Scientist: The target is peptidyl-prolyl cis-trans isomerase: MTTVEENSVASVHYTGTLPESGEVFDSSEGRDPLTFLVGHQQMIPGFEQELMGAAKGERRTFTLEPERAYGERIAEAVQQIPAGMFGDITPEPGMTLMSDVGPFNVVSIEDDVVTVDFNHKLAGQTLQFSVEVVDVRPATDEELEHGHAHGPGGVNH

The starting minibinder is: QGYHPLINPAPPEFRRAFRRAKRELRRLIRRLPGKHRRRFRRELRIVDRFSRRNMYIAYTILMLLLMLARANQ

Backbone model:
Amino acid sequence: MTTVEENSVASVHYTGTLPESGEVFDSSEGRDPLTFLVGHQQMIPGFEQELMGAAKGERRTFTLEPERAYGERIAEAVQQIPAGMFGDITPEPGMTLMSDVGPFNVVSIEDDVVTVDFNHKLAGQTLQFSVEVVDVRPATDEELEHGHAHGPGGVNH
Amino acid sequence: QGYHPLINPAPPEFRRAFRRAKRELRRLIRRLPGKHRRRFRRELRIVDRFSRRNMYIAYTILMLLLMLARANQ
Repeated sequence: MTTVEENSVASVHYTGTLPESGEVFDSSEGRDPLTFLVGHQQMIPGFEQELMGAAKGERRTFTLEPERAYGERIAEAVQQIPAGMFGDITPEPGMTLMSDVGPFNVVSIEDDVVTVDFNHKLAGQTLQFSVEVVDVRPATDEELEHGHAHGPGGVNH
Repeated sequence: QGYHPLINPAPPEFRRAFRRAKRELRRLIRRLPGKHRRRFRRELRIVDRFSRRNMYIAYTILMLLLMLARANQ
């Protein structure tokens, strides 16, 4: 029986919650399972670590401190950028801008200074996950060569 | 749509893309008026400081700087 291990391809259903509030921050409910190549740093480290050794049909619940997830907030990552640098872009408070690596937020605009928060939105957060392993298989030689899983629900960059 | 909460925000191949993006930003900065050039270079030093501490933050700042540099061409 194949288990979650380095160079396996795992497909999982999950629900992520913030343990203090009970808020669901992400879930695969209503979507294809999340499929990823294990051991290739495609997921946050704690998520992959806690699934090691799991078999198809296994369910796990675990809690990740920020160090095993998105890290702590970094105060210096809240930056003050002169409005004049924005050119044709008109920033507004609460505006979310999308980059290739994710969203970042305009916090405020005062005195021709735009304050932007570059922290990951889950930085500093303890995360709780409930995970069901839907499938586990060995990676193909092609998947290992490419460094990512193929097929529906696969994680690509 | 590259954002997913569980995806490693700084996968190993990211370092090459980061270096390539920095080269492009430096190229765009040279074409800006001196006032803008100084502002962008100051921010690029912040990117470099973060690159050793938190690659996600460094790359996100870099992506905004690229967006802004292009908007000022």

Colleague: All the structures and outcomes here come from computation rather than measurement.

Scientist: Would Y56->T, in the binder's third helix, disrupt binding?

Colleague: Yes, predicted binding is weaker, so the starting design remains the incumbent. Y56 rests against target H120, whereas threonine finds no steady partner. Binder Y3 also loses target H120 and binder I57 loses target F118, though binder E43 gains target M85. Threonine is probably too short to replace the ring.

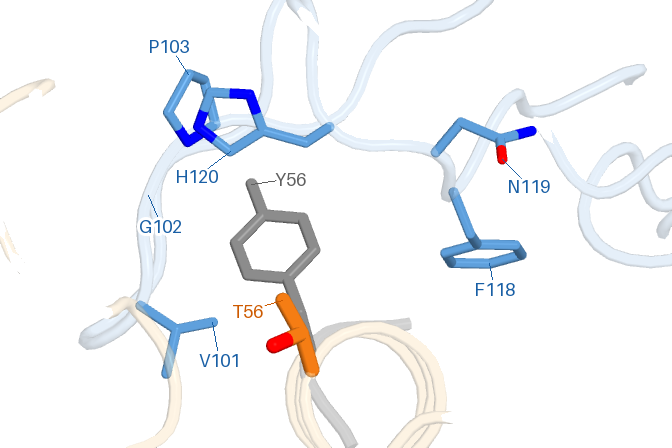
Y56->T near target V101, G102, P103, F118, N119 and H120, with the old side chain gray, the new one orange and target residues blue. Only one of the repeated predictions is pictured each time, with dashes for its possible hydrogen bonds; the description keeps to bonds found in a majority of the models.

Scientist: Does the L64->M variant, in the same helix, lose or gain affinity?

Colleague: Neither, in the prediction, so leucine stays. L64 sits against target F104 and F118. Methionine keeps both and also reaches target I81 and V116. This hydrophobic patch seems to accept either side chain without rewarding the extra reach.

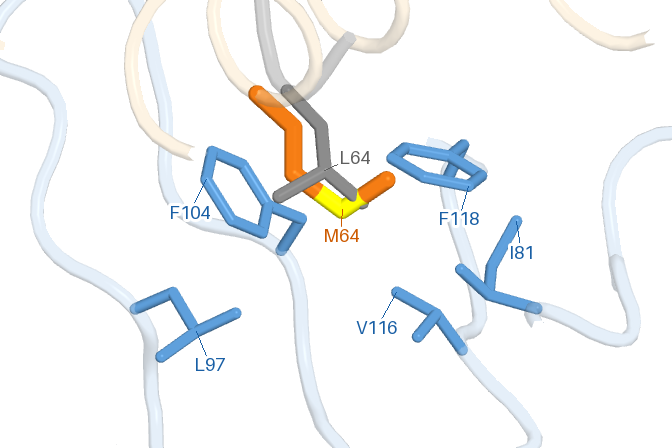
L64->M among target I81, L97, F104, V116 and F118.

Scientist: Will the target be bound less tightly after R53->F, in the second helix?

Colleague: Yes, much less tightly, by prediction. R53 lies against target I74, but with phenylalanine the binder cannot be placed reliably. A rigid ring may be a poor substitute for a flexible chain with a charged tip, even beside a hydrophobic partner.

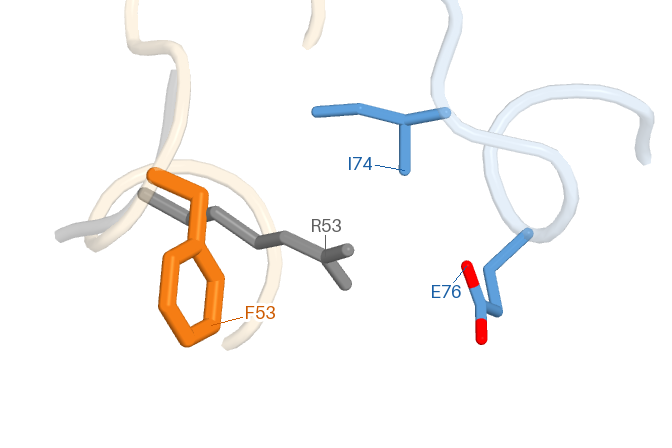
R53->F near target I74 and E76, with the variant laid onto the earlier design's pose.

Scientist: Evaluate the effect of L6->N, in the binder's opening loop, on affinity.

Colleague: Predicted affinity falls sharply. L6 nestles among target Y14, L34, F47 and F129, while its backbone hydrogen-bonds to target Y70 and the backbone of target I44. The asparagine variant has no dependable pose. Burying a polar amide in this largely aromatic pocket is probably costly.

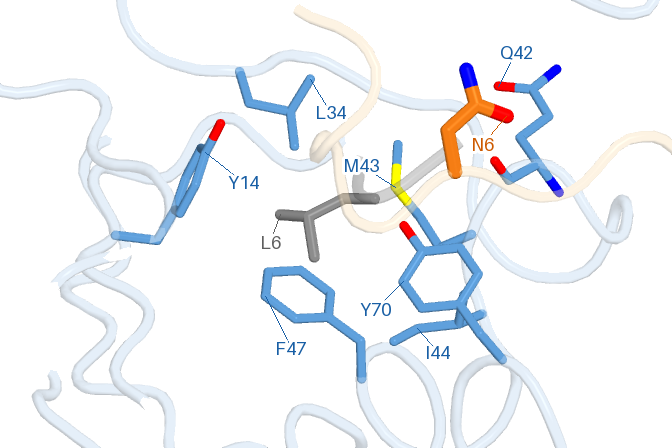
L6->N with target Y14, L34, I44, F47 and Y70.

Scientist: Would M67->L, in the third helix, disrupt binding?

Colleague: Yes, modelled binding suffers badly. M67 touches target I89, and leucine leaves the arrangement of the complex uncertain. Both side chains are hydrophobic, so methionine's unbranched shape may matter, but that contact alone doesn't explain so large a loss.

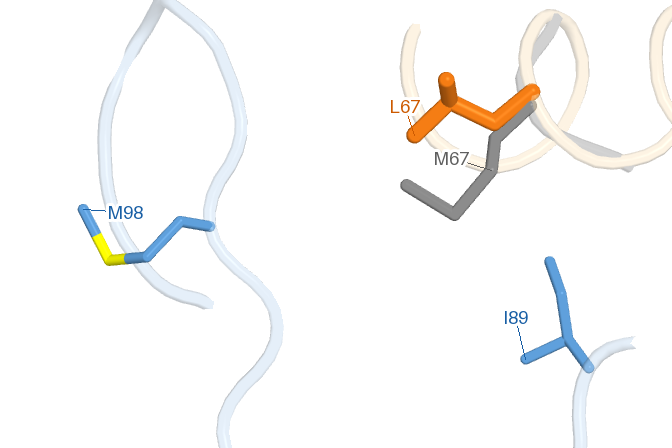
M67->L near target I89 and M98, with the variant superimposed on the earlier pose.

Scientist: Does H36->E, in the second helix, lose or gain affinity against the incumbent?

Colleague: It is predicted to lose a great deal. H36 only grazes target G84, glutamate has no lasting contact, and the binder adopts a different pose. The new negative charge might be involved, but the contacts leave the cause open.

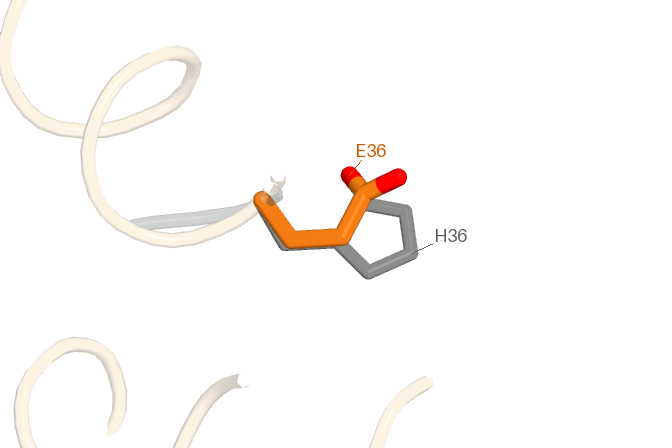
H36->E with the old binder laid onto the new pose and no target residue close enough to draw.

Scientist: Will the target be held less tightly after L68->V, in the third helix?

Colleague: Yes, the computed hold is far weaker. L68 presses against target M85 and F86, and the valine variant yields no trustworthy placement. Valine is shorter and less suited to helices, so it may fail to reach that patch or unsettle its own helix.

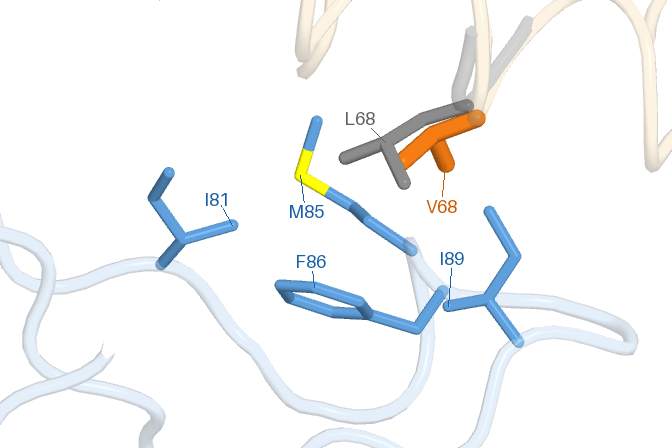
L68->V near target I81, M85, F86 and I89, with the variant overlaid on the earlier pose.

Scientist: What does Y3->Q, in the opening loop, do to affinity?

Colleague: Nothing discernible in the prediction, and tyrosine stays. Y3 contacts target P103 and H120, while glutamine settles against nothing. Those ring contacts appear dispensable.

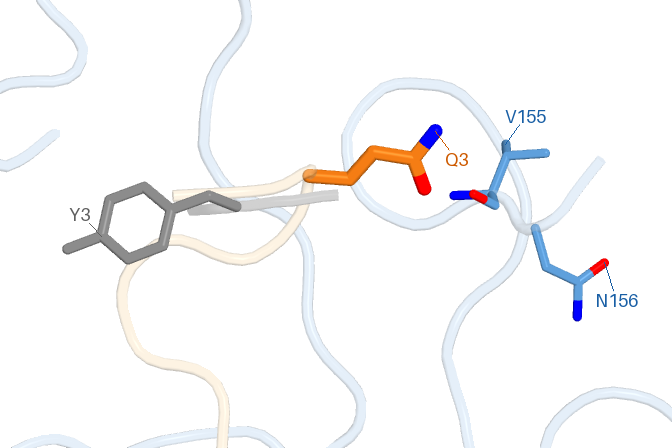
Y3->Q near target V155 and N156, with the old binder laid onto the new pose.

Scientist: Would R39->Q, in the second helix, disrupt binding?

Colleague: No, it enhances predicted binding, and this variant becomes the incumbent. R39 touches target P82 and M85. Glutamine keeps only M85, which binder E43 now meets too. A shorter, neutral side chain may let this helix settle better against the target's methionine.

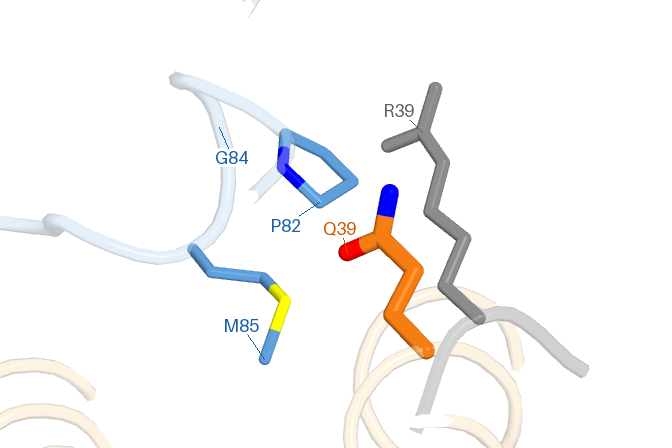
R39->Q beside target P82, G84 and M85.

Scientist: With Q39 in place, does P9->A in the opening loop lose or gain affinity?

Colleague: It loses predicted affinity. In the incumbent, P9 lies against target Y70 and H120; alanine meets target Q41 instead. Binder N8 loses its hydrogen bonds to the backbones of target Q41 and Q42. Proline's rigidity plausibly holds the loop in shape for those bonds.

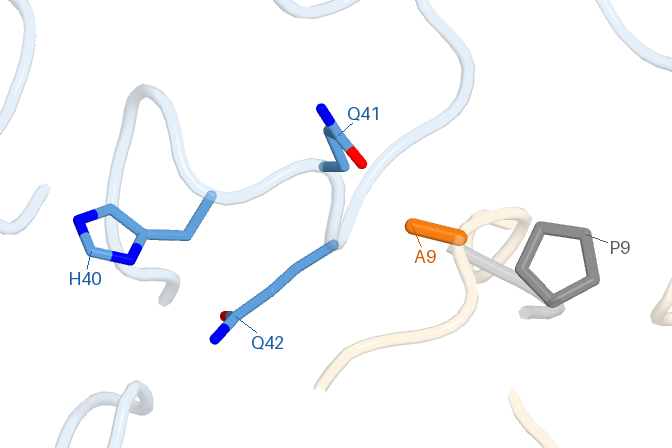
P9->A near target H40, Q41 and Q42, with the old binder overlaid on the new pose.

Scientist: Will the target be bound less tightly after F40->V, in the second helix?

Colleague: Yes, less tightly, as modelled. F40 leans on target M85, which valine scarcely reaches. Binder H36 picks up M85, but binder E43 loses it, and binder R53 loses a salt bridge to target E76. The large ring may help seat the whole helix.

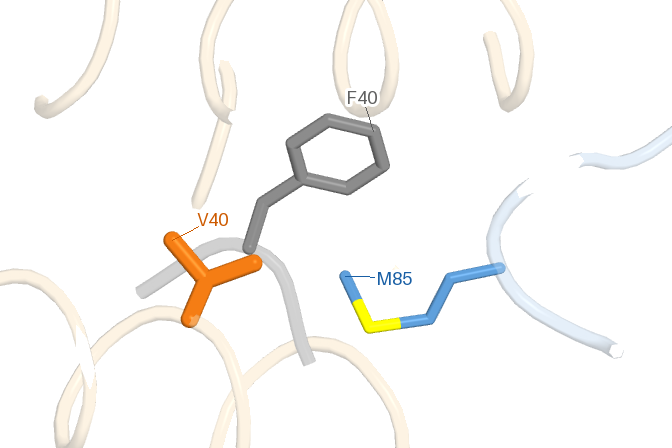
F40->V beside target M85.

Scientist: Evaluate the effect of M63->D, in the third helix.

Colleague: Predicted affinity increases, so D63 joins Q39 in the incumbent. M63 only brushes target S99 and V101. Aspartate sits against S99 and hydrogen-bonds to the backbone of target D100, while binder Y56 gains a hydrogen bond to the backbone of target P103. These bonds seem to outweigh the repulsion from D100's nearby negative charge.

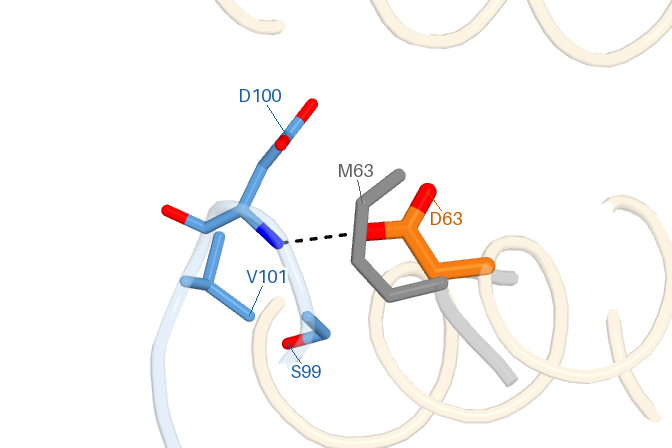
M63->D beside target S99, D100 and V101.

Scientist: Would I7->W, in the opening loop, disrupt binding?

Colleague: No, modelled binding looks undisturbed, and the swap isn't kept. I7 hardly reaches target Y70, whereas tryptophan lies against target M43 and V155. The added hydrophobic contact apparently brings no net benefit.

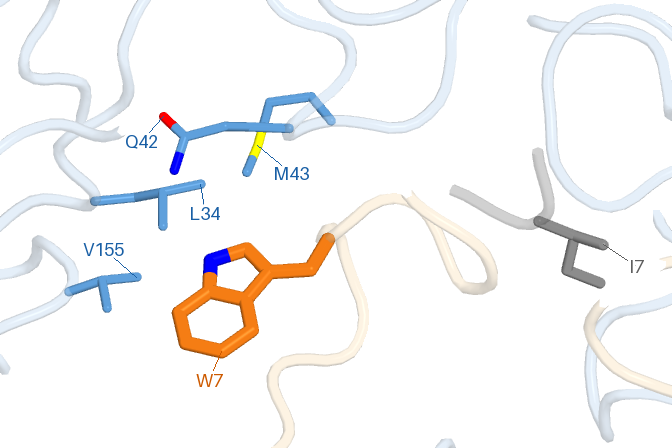
I7->W near target L34, Q42, M43 and V155, with the old binder laid onto the new pose.

Scientist: Does Q1->G, at the binder's very start, lose or gain affinity?

Colleague: Neither is predicted, so the incumbent stands. Glutamine and glycine both lack a steady partner, which may explain the indifference. Binder Y3 gains target K121 and binder N8 gains target M43, to no evident effect.

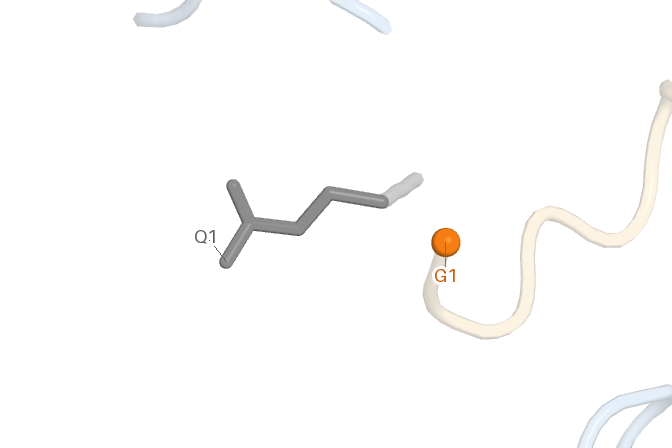
Q1->G with the old binder overlaid on the new pose and no target residue near enough to draw.

Scientist: Will the target be held less tightly after L6->I?

Colleague: No, about equally tightly in the prediction, so leucine stays. In this incumbent's model, binder L6 rests only on target I44. Isoleucine contacts target Y14, L34, M43, F47 and F129, with backbone hydrogen bonds to target I44 and Y70. That resembles leucine in the starting design, suggesting that the pocket accepts either isomer.

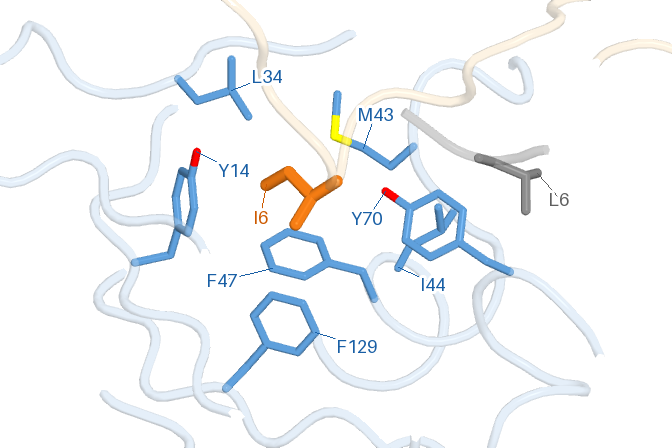
L6->I among target Y14, L34, I44, F47 and F129, with the old binder laid onto the new pose.

Scientist: How does P11->S, just before the first helix, affect affinity?

Colleague: Computed affinity increases, and S11 is carried forward with Q39 and D63. P11 has no stable contact, and serine only skims target H40, Q41 and Q42. Elsewhere, binder Y3 and I7 gain target V101, and binder H4 gains target V155. The benefit may be indirect, with the loop settling better once this proline's constraint is gone.

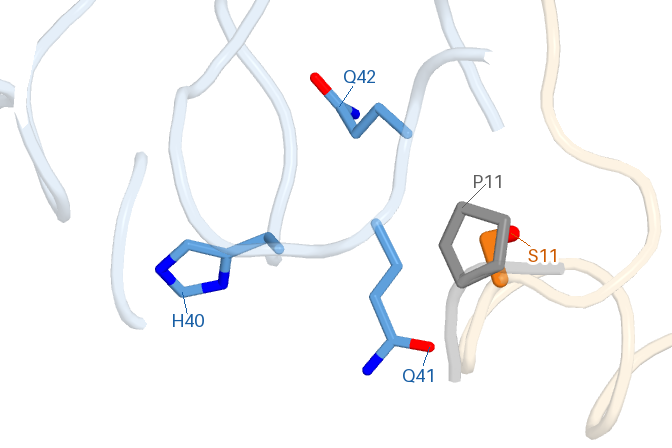
P11->S near target H40, Q41 and Q42, with the old binder superimposed on the new pose.

Scientist: Would L6->F disrupt binding?

Colleague: Yes, binding is expected to weaken. Phenylalanine keeps leucine's contacts with target Y14, I44, F47 and F129 and adds target F25, D26, L34 and M43. However, binder H4 loses its hydrogen bond to target Y14, and binder P5 loses target D26. The ring may crowd its neighbors out of place. Together with asparagine and isoleucine, this suggests a pocket suited to a medium-sized hydrophobic side chain.

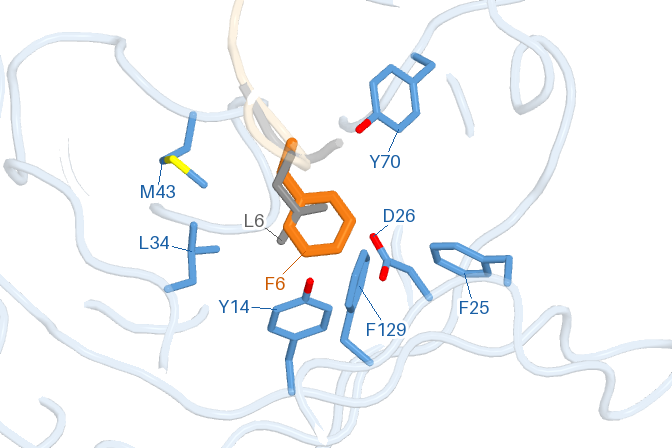
L6->F among target Y14, F25, D26, L34, M43, Y70 and F129.

Scientist: Does H4->D, in the same loop, lose or gain affinity?

Colleague: Neither, as predicted, and histidine stays. H4 hydrogen-bonds to target Y14 and touches target L34 and V155. Aspartate gives these up and sits near the like charge of target D26. Meanwhile, binder L6 gains target L34 and binder D63 hydrogen-bonds to target S99. Either these gains compensate, or histidine's contacts contribute little.

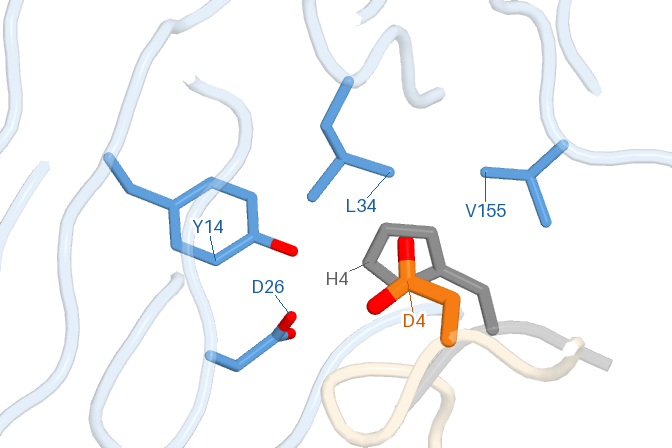
H4->D near target Y14, D26, L34 and V155.

Scientist: Which design is best overall?

Colleague: The one carrying R39->Q, M63->D and P11->S, which has a confidently modelled interface and is predicted to bind far better than the start. Its sequence is: QGYHPLINPASPEFRRAFRRAKRELRRLIRRLPGKHRRQFRRELRIVDRFSRRNMYIAYTILDLLLMLARANQ

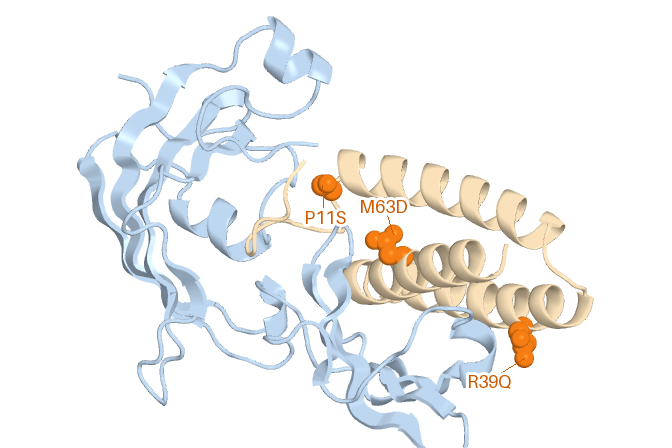
The whole final complex, with the target pale blue, the binder pale orange and the side chains that differ from the start as orange spheres.

Scientist: What does this target want from a binder?

Colleague: The predictions favor a loop anchored in the target's aromatic pocket, with two helices covering hydrophobic patches. In the binder's loop, they favor leucine or isoleucine at position 6, proline at 9, apparently supporting N8's hydrogen bonds, and serine over proline at 11.

On the binder's second helix, they favor neutral Q39 and bulky F40 against target M85, and flexible R53 along target I74. On the third, they favor binder Y56's ring by target H120, binder D63 bonding to the target backbone at D100, and leucine or methionine at binder position 64 against target F104 and F118. Further along, hydrophobic binder M67 meets target I89, and binder L68 covers target M85 and F86.

Scientist: And what should a binder avoid?

Colleague: The predictions disfavor a polar amide or a large ring at binder position 6, smaller side chains at 9, 40, 56 and 68, phenylalanine at 53, leucine at 67 and glutamate at 36. Binder positions 1, 3, 4 and 7 tolerate the swaps tried. Extra contacts alone don't reliably improve predicted binding, so judge each side chain also by what happens to its neighbors.